# Fitting a minibinder to an acyl carrier protein

How can a binder cover exposed hydrophobic side chains while satisfying the charged and polar groups between them? That is the problem posed by this site on the acyl carrier protein of Azospirillum, approached here with a 92-residue minibinder. All structures and binding changes below are computational predictions, not laboratory measurements.

Target sequence: MDKSMERENVSTLLLEVMQSVFFDPGITIDDETVAEDVNGWDSLSHVRLLLAIEKKFSITIGPLEADRLKNVGELIDLIQKKMAG

Starting binder: MIKIEYEDNYVLILIMLSKISKKDMKKEMKKFAKKLAKEYGVKIVYVFYDKFGGLVEELDDEKNISIRILLFYKKIGGKKNAFLLILIRKKN

The two are predicted to dock like this:
Amino acid sequence: MDKSMERENVSTLLLEVMQSVFFDPGITIDDETVAEDVNGWDSLSHVRLLLAIEKKFSITIGPLEADRLKNVGELIDLIQKKMAG
Amino acid sequence: MIKIEYEDNYVLILIMLSKISKKDMKKEMKKFAKKLAKEYGVKIVYVFYDKFGGLVEELDDEKNISIRILLFYKKIGGKKNAFLLILIRKKN
């Protein structure tokens, strides 16, 4: 089993990706953040966000996996899990 | 209007569509997906609505590529426009 990245580091990198994708350096997140909390998160930016995450973390996220996520905390957990596998 | 983004592992194509009814758009997406299946050996593996109300159809050839077709609406300048997104990805 490969060493996974610490959750705090995943959260920091994810925030950077989100700020870039949404063109908003003022975005902040916590585990309870939902898509409705982030201006500009819609069907298009969701696809762009997932592609950027896959590139940043060198992982693959399926469309149903992403759609089932309830908040950013679950997204961080998914990224961390995918990096360990 | 058509926008295209190229990366090593994918092509993303975004097309703004003329105004047509939601029913007609779903029908046209289904026809397009069947055409892709016949012509390129891909199969429809998922059909669902995303959490933003967009209609997603995922197609896969089992070995080389996947294709996502996404129909959604977005307000630009106060007007609601229909968009078709086509995402073609390498599996490797």

The binder presents a β-sheet to the target's helices and loops. Its F72, L85, Y10 and L87 cover a stretch formed by target L44, V47 and L51, while its Y46 and F48 cover target P63 and L64. Binder E5, K74 and R89 form salt bridges with target R48, D42 and E54, respectively.

Mutations always refer to the binder. Each variant is made from, and compared with, the running best, initially the starting design.

## 1. F48W, E58Y, R68L

With F48W, E58Y and R68L, predicted affinity is much lower. All three original side chains reach target P63 from neighboring strands. Two larger rings might crowd that area, but the variant has no reliable pose in which to check. The starting design stays.

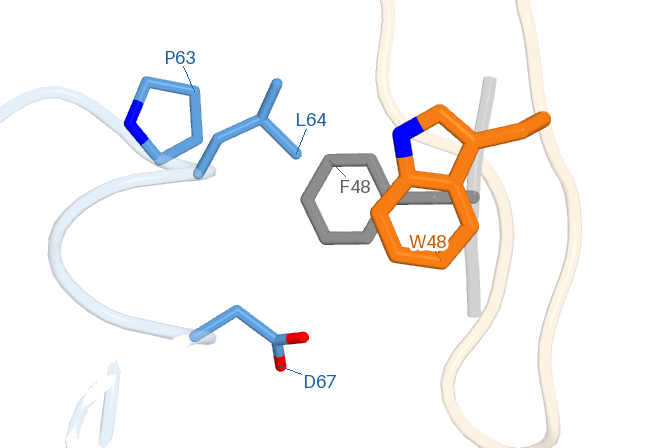
F48W overlaid on the earlier pose near target P63, L64 and D67, with the old side chain gray, the new one orange and target residues blue. Only one of the repeated predictions is pictured each time, with dashes for its possible hydrogen bonds; some don't hold up in repeat predictions, and the text doesn't count them.

## 2. K51W, L87Y

The pair K51W and L87Y is predicted to be strongly deleterious and is dropped. In its loop, the tryptophan keeps hydrogen bonds to target D67 and L69 and adds packing against target A35, W41 and H46. The tyrosine touches target V47 as well as L51. These added contacts leave the loss unexplained.

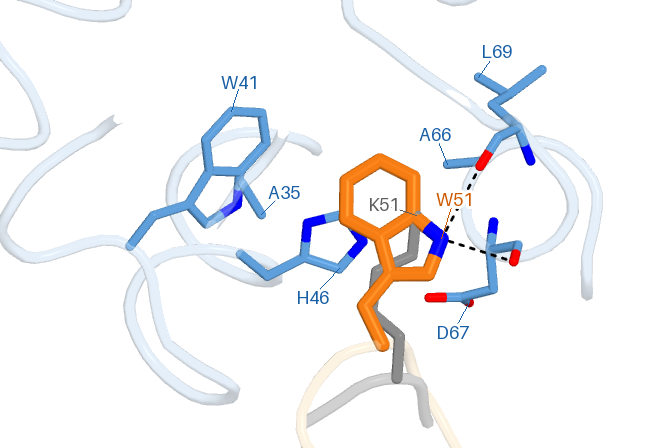
K51W beside target A35, W41, H46, A66, D67 and L69.

## 3. E5D, D50H, F52A

Predicted binding is greatly reduced by E5D, D50H and F52A, so none is kept. Originally, binder E5 pairs with target R48, binder D50 hydrogen-bonds to target S43, and binder F52 nestles among target A35, W41, D42, S43 and H46. Alanine probably leaves that niche empty, although no dependable complex emerges and any of the mutations could contribute.

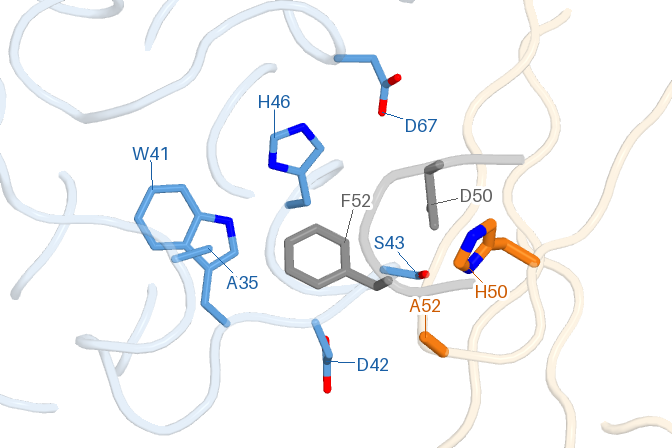
F52A and D50H on the earlier pose, with target A35, W41, D42, S43, H46 and D67.

## 4. F72K, K74R

F72K with K74R gives far lower predicted affinity and is discarded. Arginine could in principle preserve the salt bridge to target D42, whereas the new lysine puts a charge where a ring covered target S43 and L44. That makes F72K the likelier cause, though the variant's placement is uncertain.

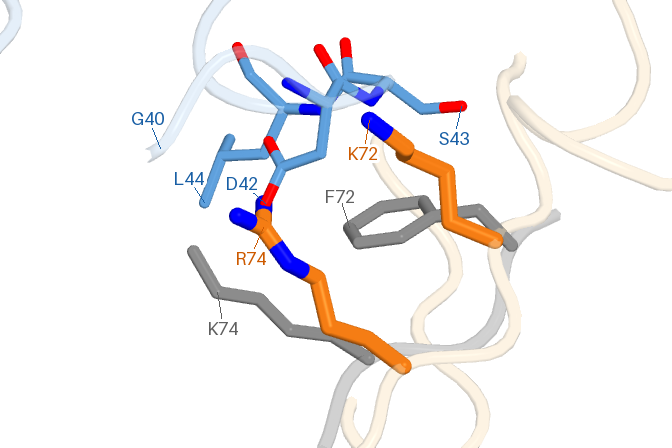
F72K and K74R on the earlier pose, near target G40, D42, S43 and L44.

## 5. D50S, R68F, R89K

Together, D50S, R68F and R89K sharply reduce predicted binding and are set aside. They shorten the polar partners of target S43 and E54 and place a rigid ring where arginine grazed target V47 and P63. Without a trustworthy pose, it is unclear which contacts survive.

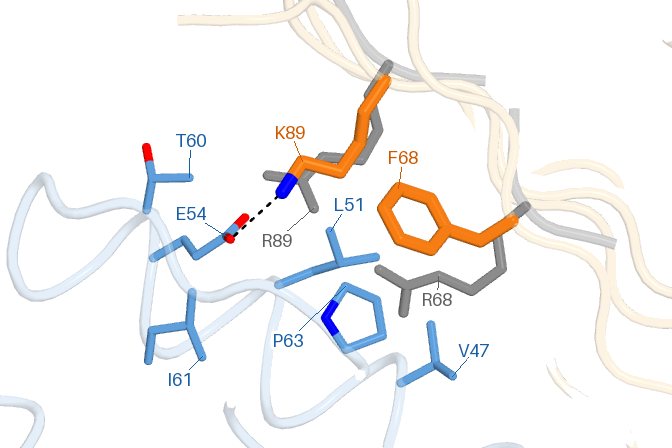
R89K and R68F with target V47, L51, E54, T60, I61 and P63.

## 6. Y10E, L14V, K74P

Predicted affinity is much lower after Y10E, L14V and K74P, and the running best stands. The mutations remove a ring from target L51, shorten a side chain near target L44 and take away the positive partner of target D42. Proline may also disrupt its strand, since it lacks a backbone NH. No binding geometry is predicted reliably.

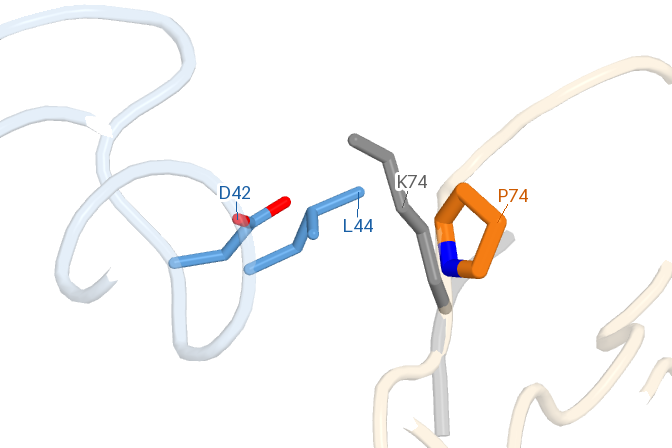
K74P overlaid on the earlier pose beside target D42 and L44.

## 7. L14A, F52Q

L14A and F52Q are predicted to be highly deleterious and are not retained. Binder L14 only brushes target L44, while binder F52 fills the niche beside target W41 and H46. Losing the ring is therefore the more plausible cause, but the pose is uncertain and neither mutation is tested alone.

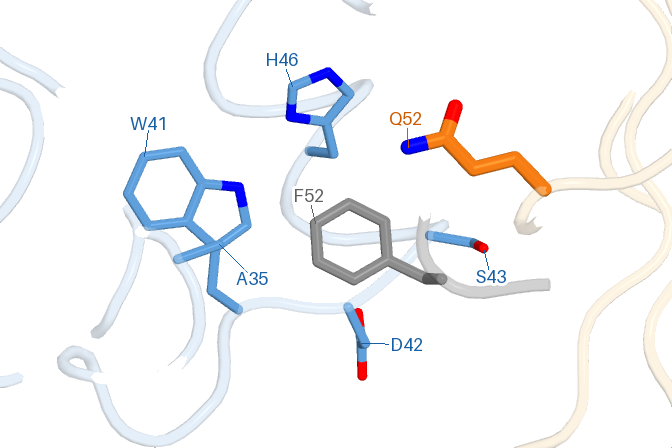
F52Q on the earlier pose among target A35, W41, D42, S43 and H46.

## 8. Y46E, F48W, L71A

Y46E, F48W and L71A leave predicted binding essentially unchanged. The glutamate still touches target L64 but loses target P63. The tryptophan covers both and hydrogen-bonds to target D67, which phenylalanine's ring cannot do. Binder position 71 makes no lasting contact, and binder L85 gains target L44. Gains and losses may cancel; the starting design remains.

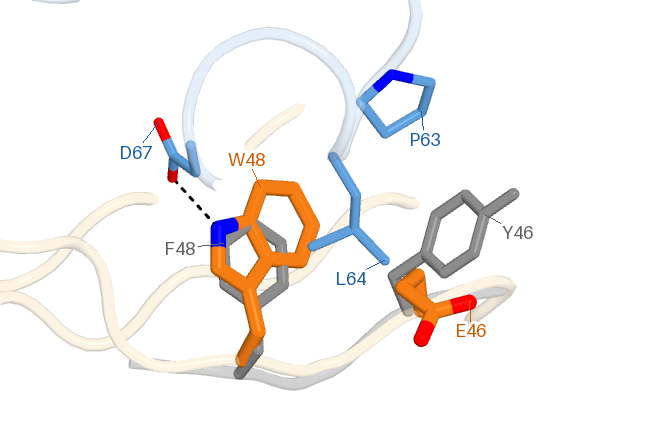
F48W and Y46E against target P63, L64 and D67.

## 9. E5Q, L14Y

With E5Q and L14Y, predicted binding is severely reduced, and both are dropped. Neutral glutamine loses the salt bridge to target R48, while tyrosine makes fuller contact with target L44. The cost could come from the missing charge, the added bulk or both.

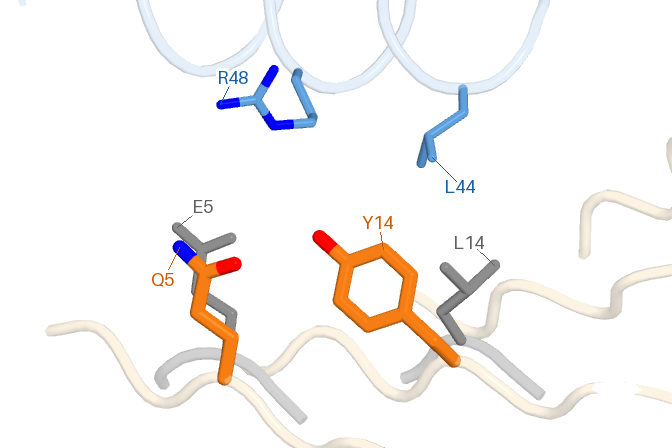
L14Y and E5Q near target L44 and R48.

## 10. E39K, L70V, F72A

The combination of E39K, L70V and F72A is predicted to be roughly neutral and is not adopted. Binder position 39, in a helix, has no stable target contact. The valine only skims target S43 and V47, and the alanine keeps target L44. Meanwhile binder L12, L14 and G54 gain contacts with target R48, L44 and S43, respectively, perhaps offsetting the lost ring.

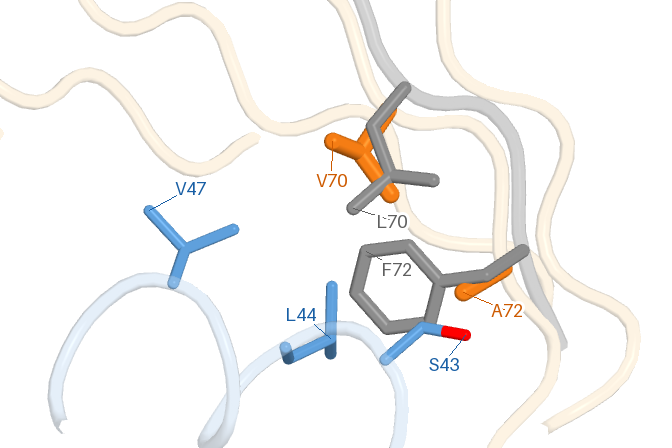
F72A and L70V facing target S43, L44 and V47.

## 11. Y10I, Y46I, F72Q

Y10I, Y46I and F72Q make predicted affinity far lower and are discarded. They remove rings from target L51, from target P63 and L64, and from target S43 and L44, respectively. Thinning the cover in several places at once may be too much, though there is no credible pose to confirm it.

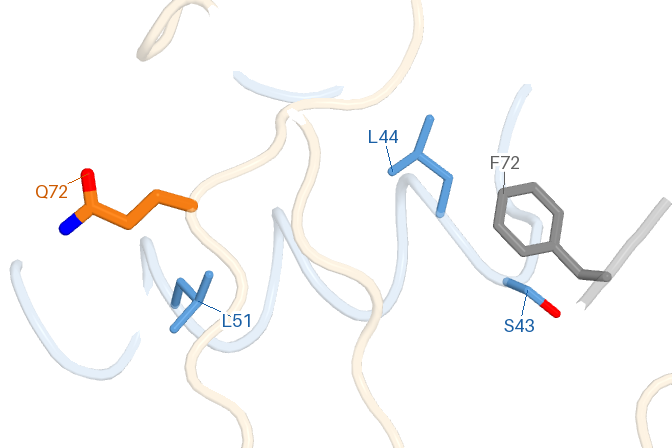
F72Q on the earlier pose with target S43, L44 and L51.

## 12. D24E, F48W, L70V

With D24E, F48W and L70V, predicted affinity is higher, and this variant becomes the running best. The tryptophan gives up target P63, keeps target L64 and hydrogen-bonds to target D67. The valine eases away from target S43, binder L85 gains target L44, and the helical position 24 makes no persistent contact.

An indole plausibly suits a spot where leucine and aspartate lie together, offering a flat face to one and an NH to the other. Still, F48W also occurs in variants 1 and 8, so the credit belongs to the combination.

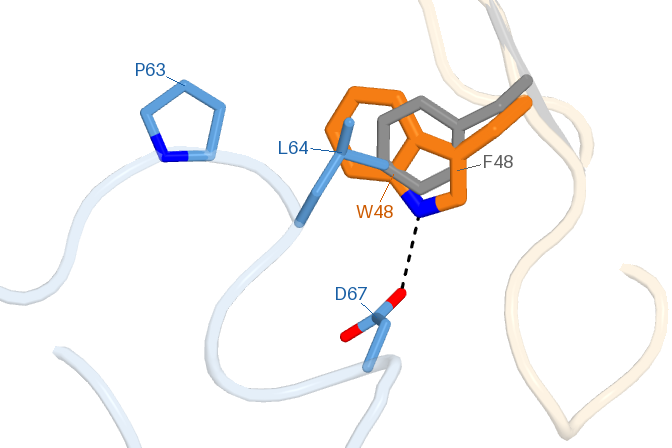
F48W beside target P63, L64 and D67.

## 13. K74R, R89Y

K74R and R89Y reduce predicted binding and are not carried forward. The new arginine maintains the salt bridge to target D42, but the tyrosine loses the one to target E54 and finds no steady replacement. That lost pairing is the simplest explanation.

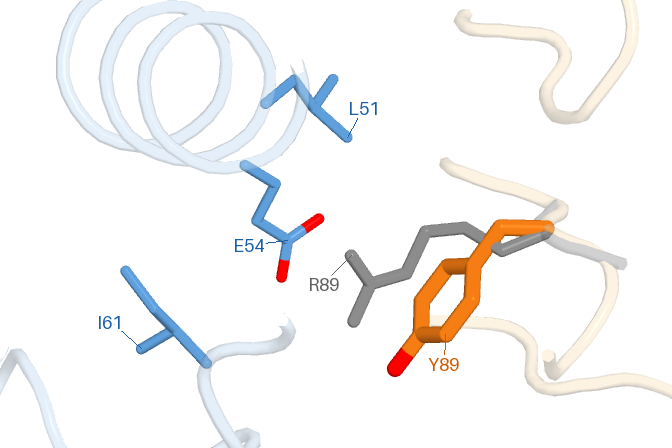
R89Y near target L51, E54 and I61.

## 14. L14F, E58H, L85F

The set L14F, E58H and L85F is predicted to be strongly deleterious, leaving the running best in place. Both phenylalanines contact target L44, the one at 85 also covers target S43 and V47, and histidine retains target P63. The contacts reveal no clear defect, although two rings may be too bulky against this helix.

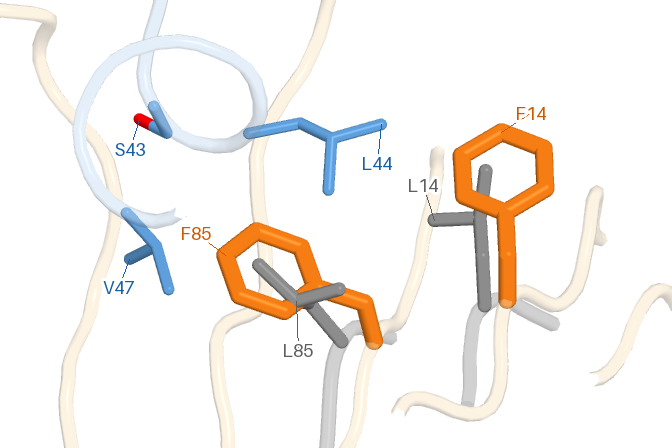
L85F and L14F against target S43, L44 and V47.

## 15. L71A, R89K

After L71A and R89K, predicted binding is improved, and both join the running best. Lysine preserves the salt bridge to target E54, and binder position 71 has no regular target contact before or after. The contacts do not account for the gain, which might reflect a better-fitting charge or a small adjustment of the sheet.

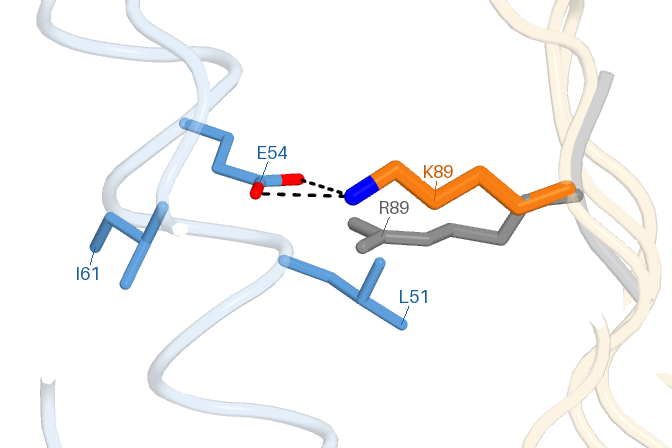
R89K near target L51, E54 and I61.

## 16. R68L, A82S

R68L plus A82S yields much lower predicted affinity and is dropped. The arginine lightly touches target L50 and P63, the leucine grazes target V47, and binder position 82 has no steady partner. However, binder Y46 loses target P63 and L64, and binder W48 loses target L64. The arginine may help position this side of the interface indirectly.

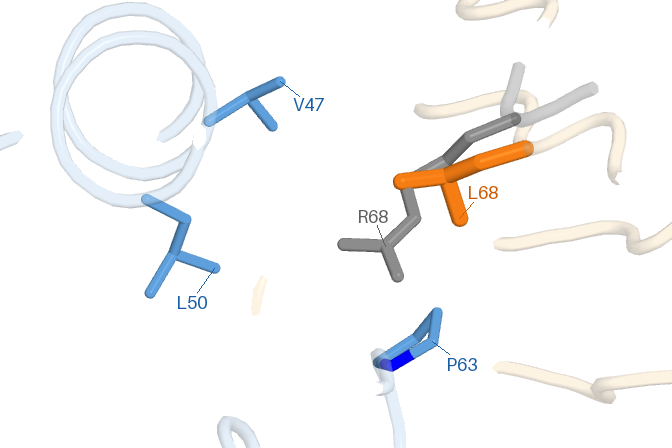
R68L with target V47, L50 and P63.

## 17. G54N, K74E, L85V

Predicted binding is greatly reduced with G54N, K74E and L85V, so none stays. Asparagine hydrogen-bonds to target S43, but glutamate replaces attraction to target D42 with likely repulsion. The shorter valine loses target V47, and binder K51 loses its hydrogen bond to the backbone of target L69. These losses probably outweigh the new bond.

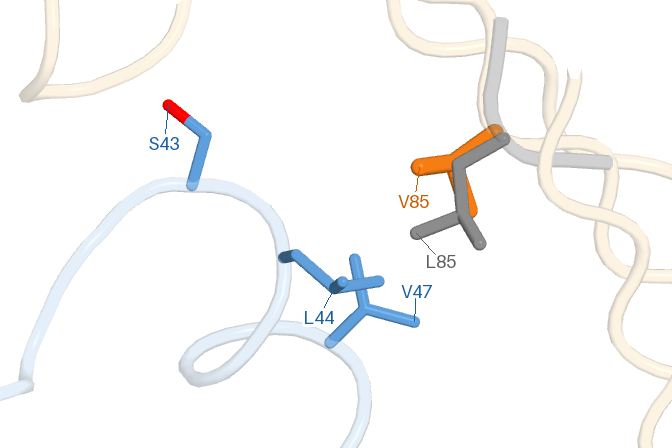
L85V facing target S43, L44 and V47.

## 18. L14F, K51L

For L14F with K51L, predicted affinity is lower, and the running best holds. Phenylalanine rests against target L44, while the loop's new leucine only brushes target D67 and lacks the hydrogen bond to target L69. Either mutation could be responsible.

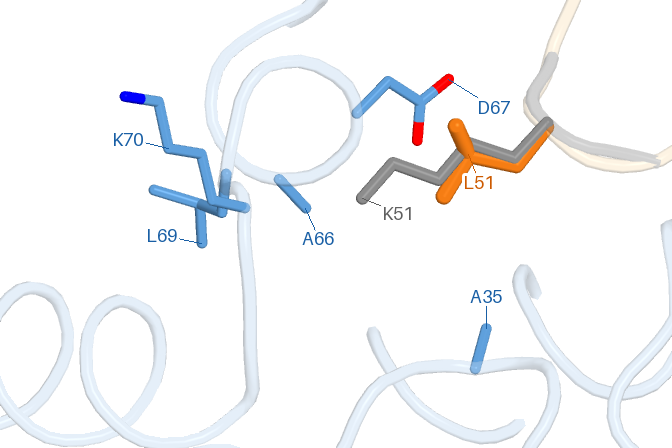
K51L near target A35, A66, D67, L69 and K70.

## 19. R68L, L85Q

R68L and L85Q are predicted to be very deleterious and are discarded. Glutamine still contacts target L44 and V47, but its polar amide probably suits them poorly. The leucine settles against target P63, while binder Y46 loses that contact, as in variant 16.

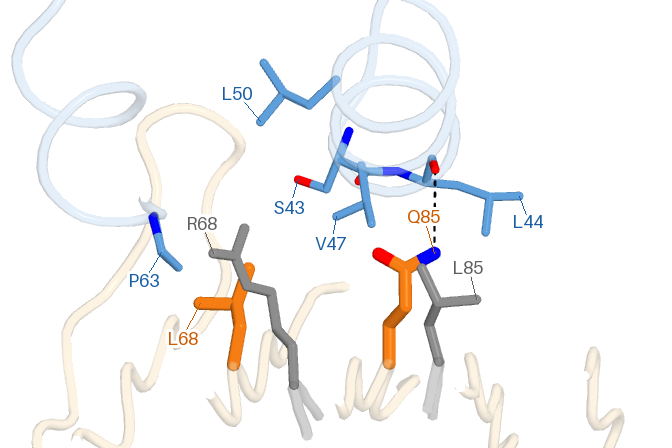
L85Q and R68L with target S43, L44, V47, L50 and P63.

## What this target wants

The overall best is variant 15, carrying D24E, F48W, L70V, L71A and R89K. Its predicted binding is greatly improved over the start, and its interface is modelled with confidence.

Final binder: MIKIEYEDNYVLILIMLSKISKKEMKKEMKKFAKKLAKEYGVKIVYVWYDKFGGLVEELDDEKNISIRIVAFYKKIGGKKNAFLLILIKKKN

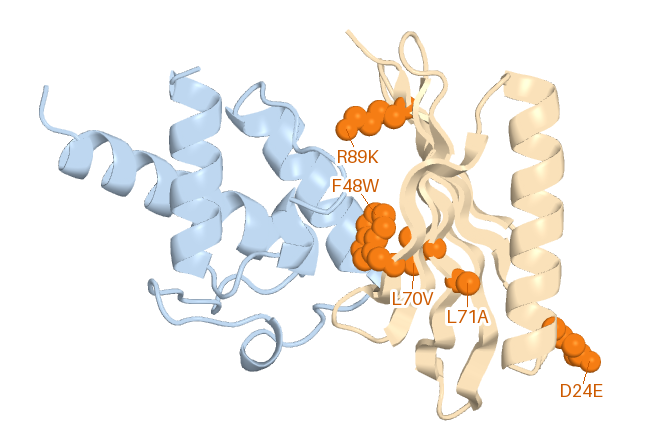
The final complex, with the target pale blue, the binder pale orange and side chains that differ from the start as orange spheres.

Because every variant combines mutations, preferences at single positions remain inferences. The predictions favor aromatic cover from binder F52 beside target W41 and H46, binder Y46 on target P63 and L64, and binder W48 between target L64 and D67. Along target L44, V47 and L51, they favor the binder's leucines at 85 and 87 together with its Y10 and F72, although alanine at 72 is tolerated in one combination.

The favored polar contacts are positive side chains at binder 74 and 89 opposite target D42 and E54, plus hydrogen bonds from binder D50 to target S43 and from binder K51 to the backbone of target L69. Binder R68 appears worth keeping despite its slight contacts.

The predictions disfavor variants that remove the charge pairs, strip the ring from binder 52, put polar groups at binder 72 or 85, or add rings at binder 14, 85 or 87. On this surface, extra contact alone does not bring higher predicted affinity.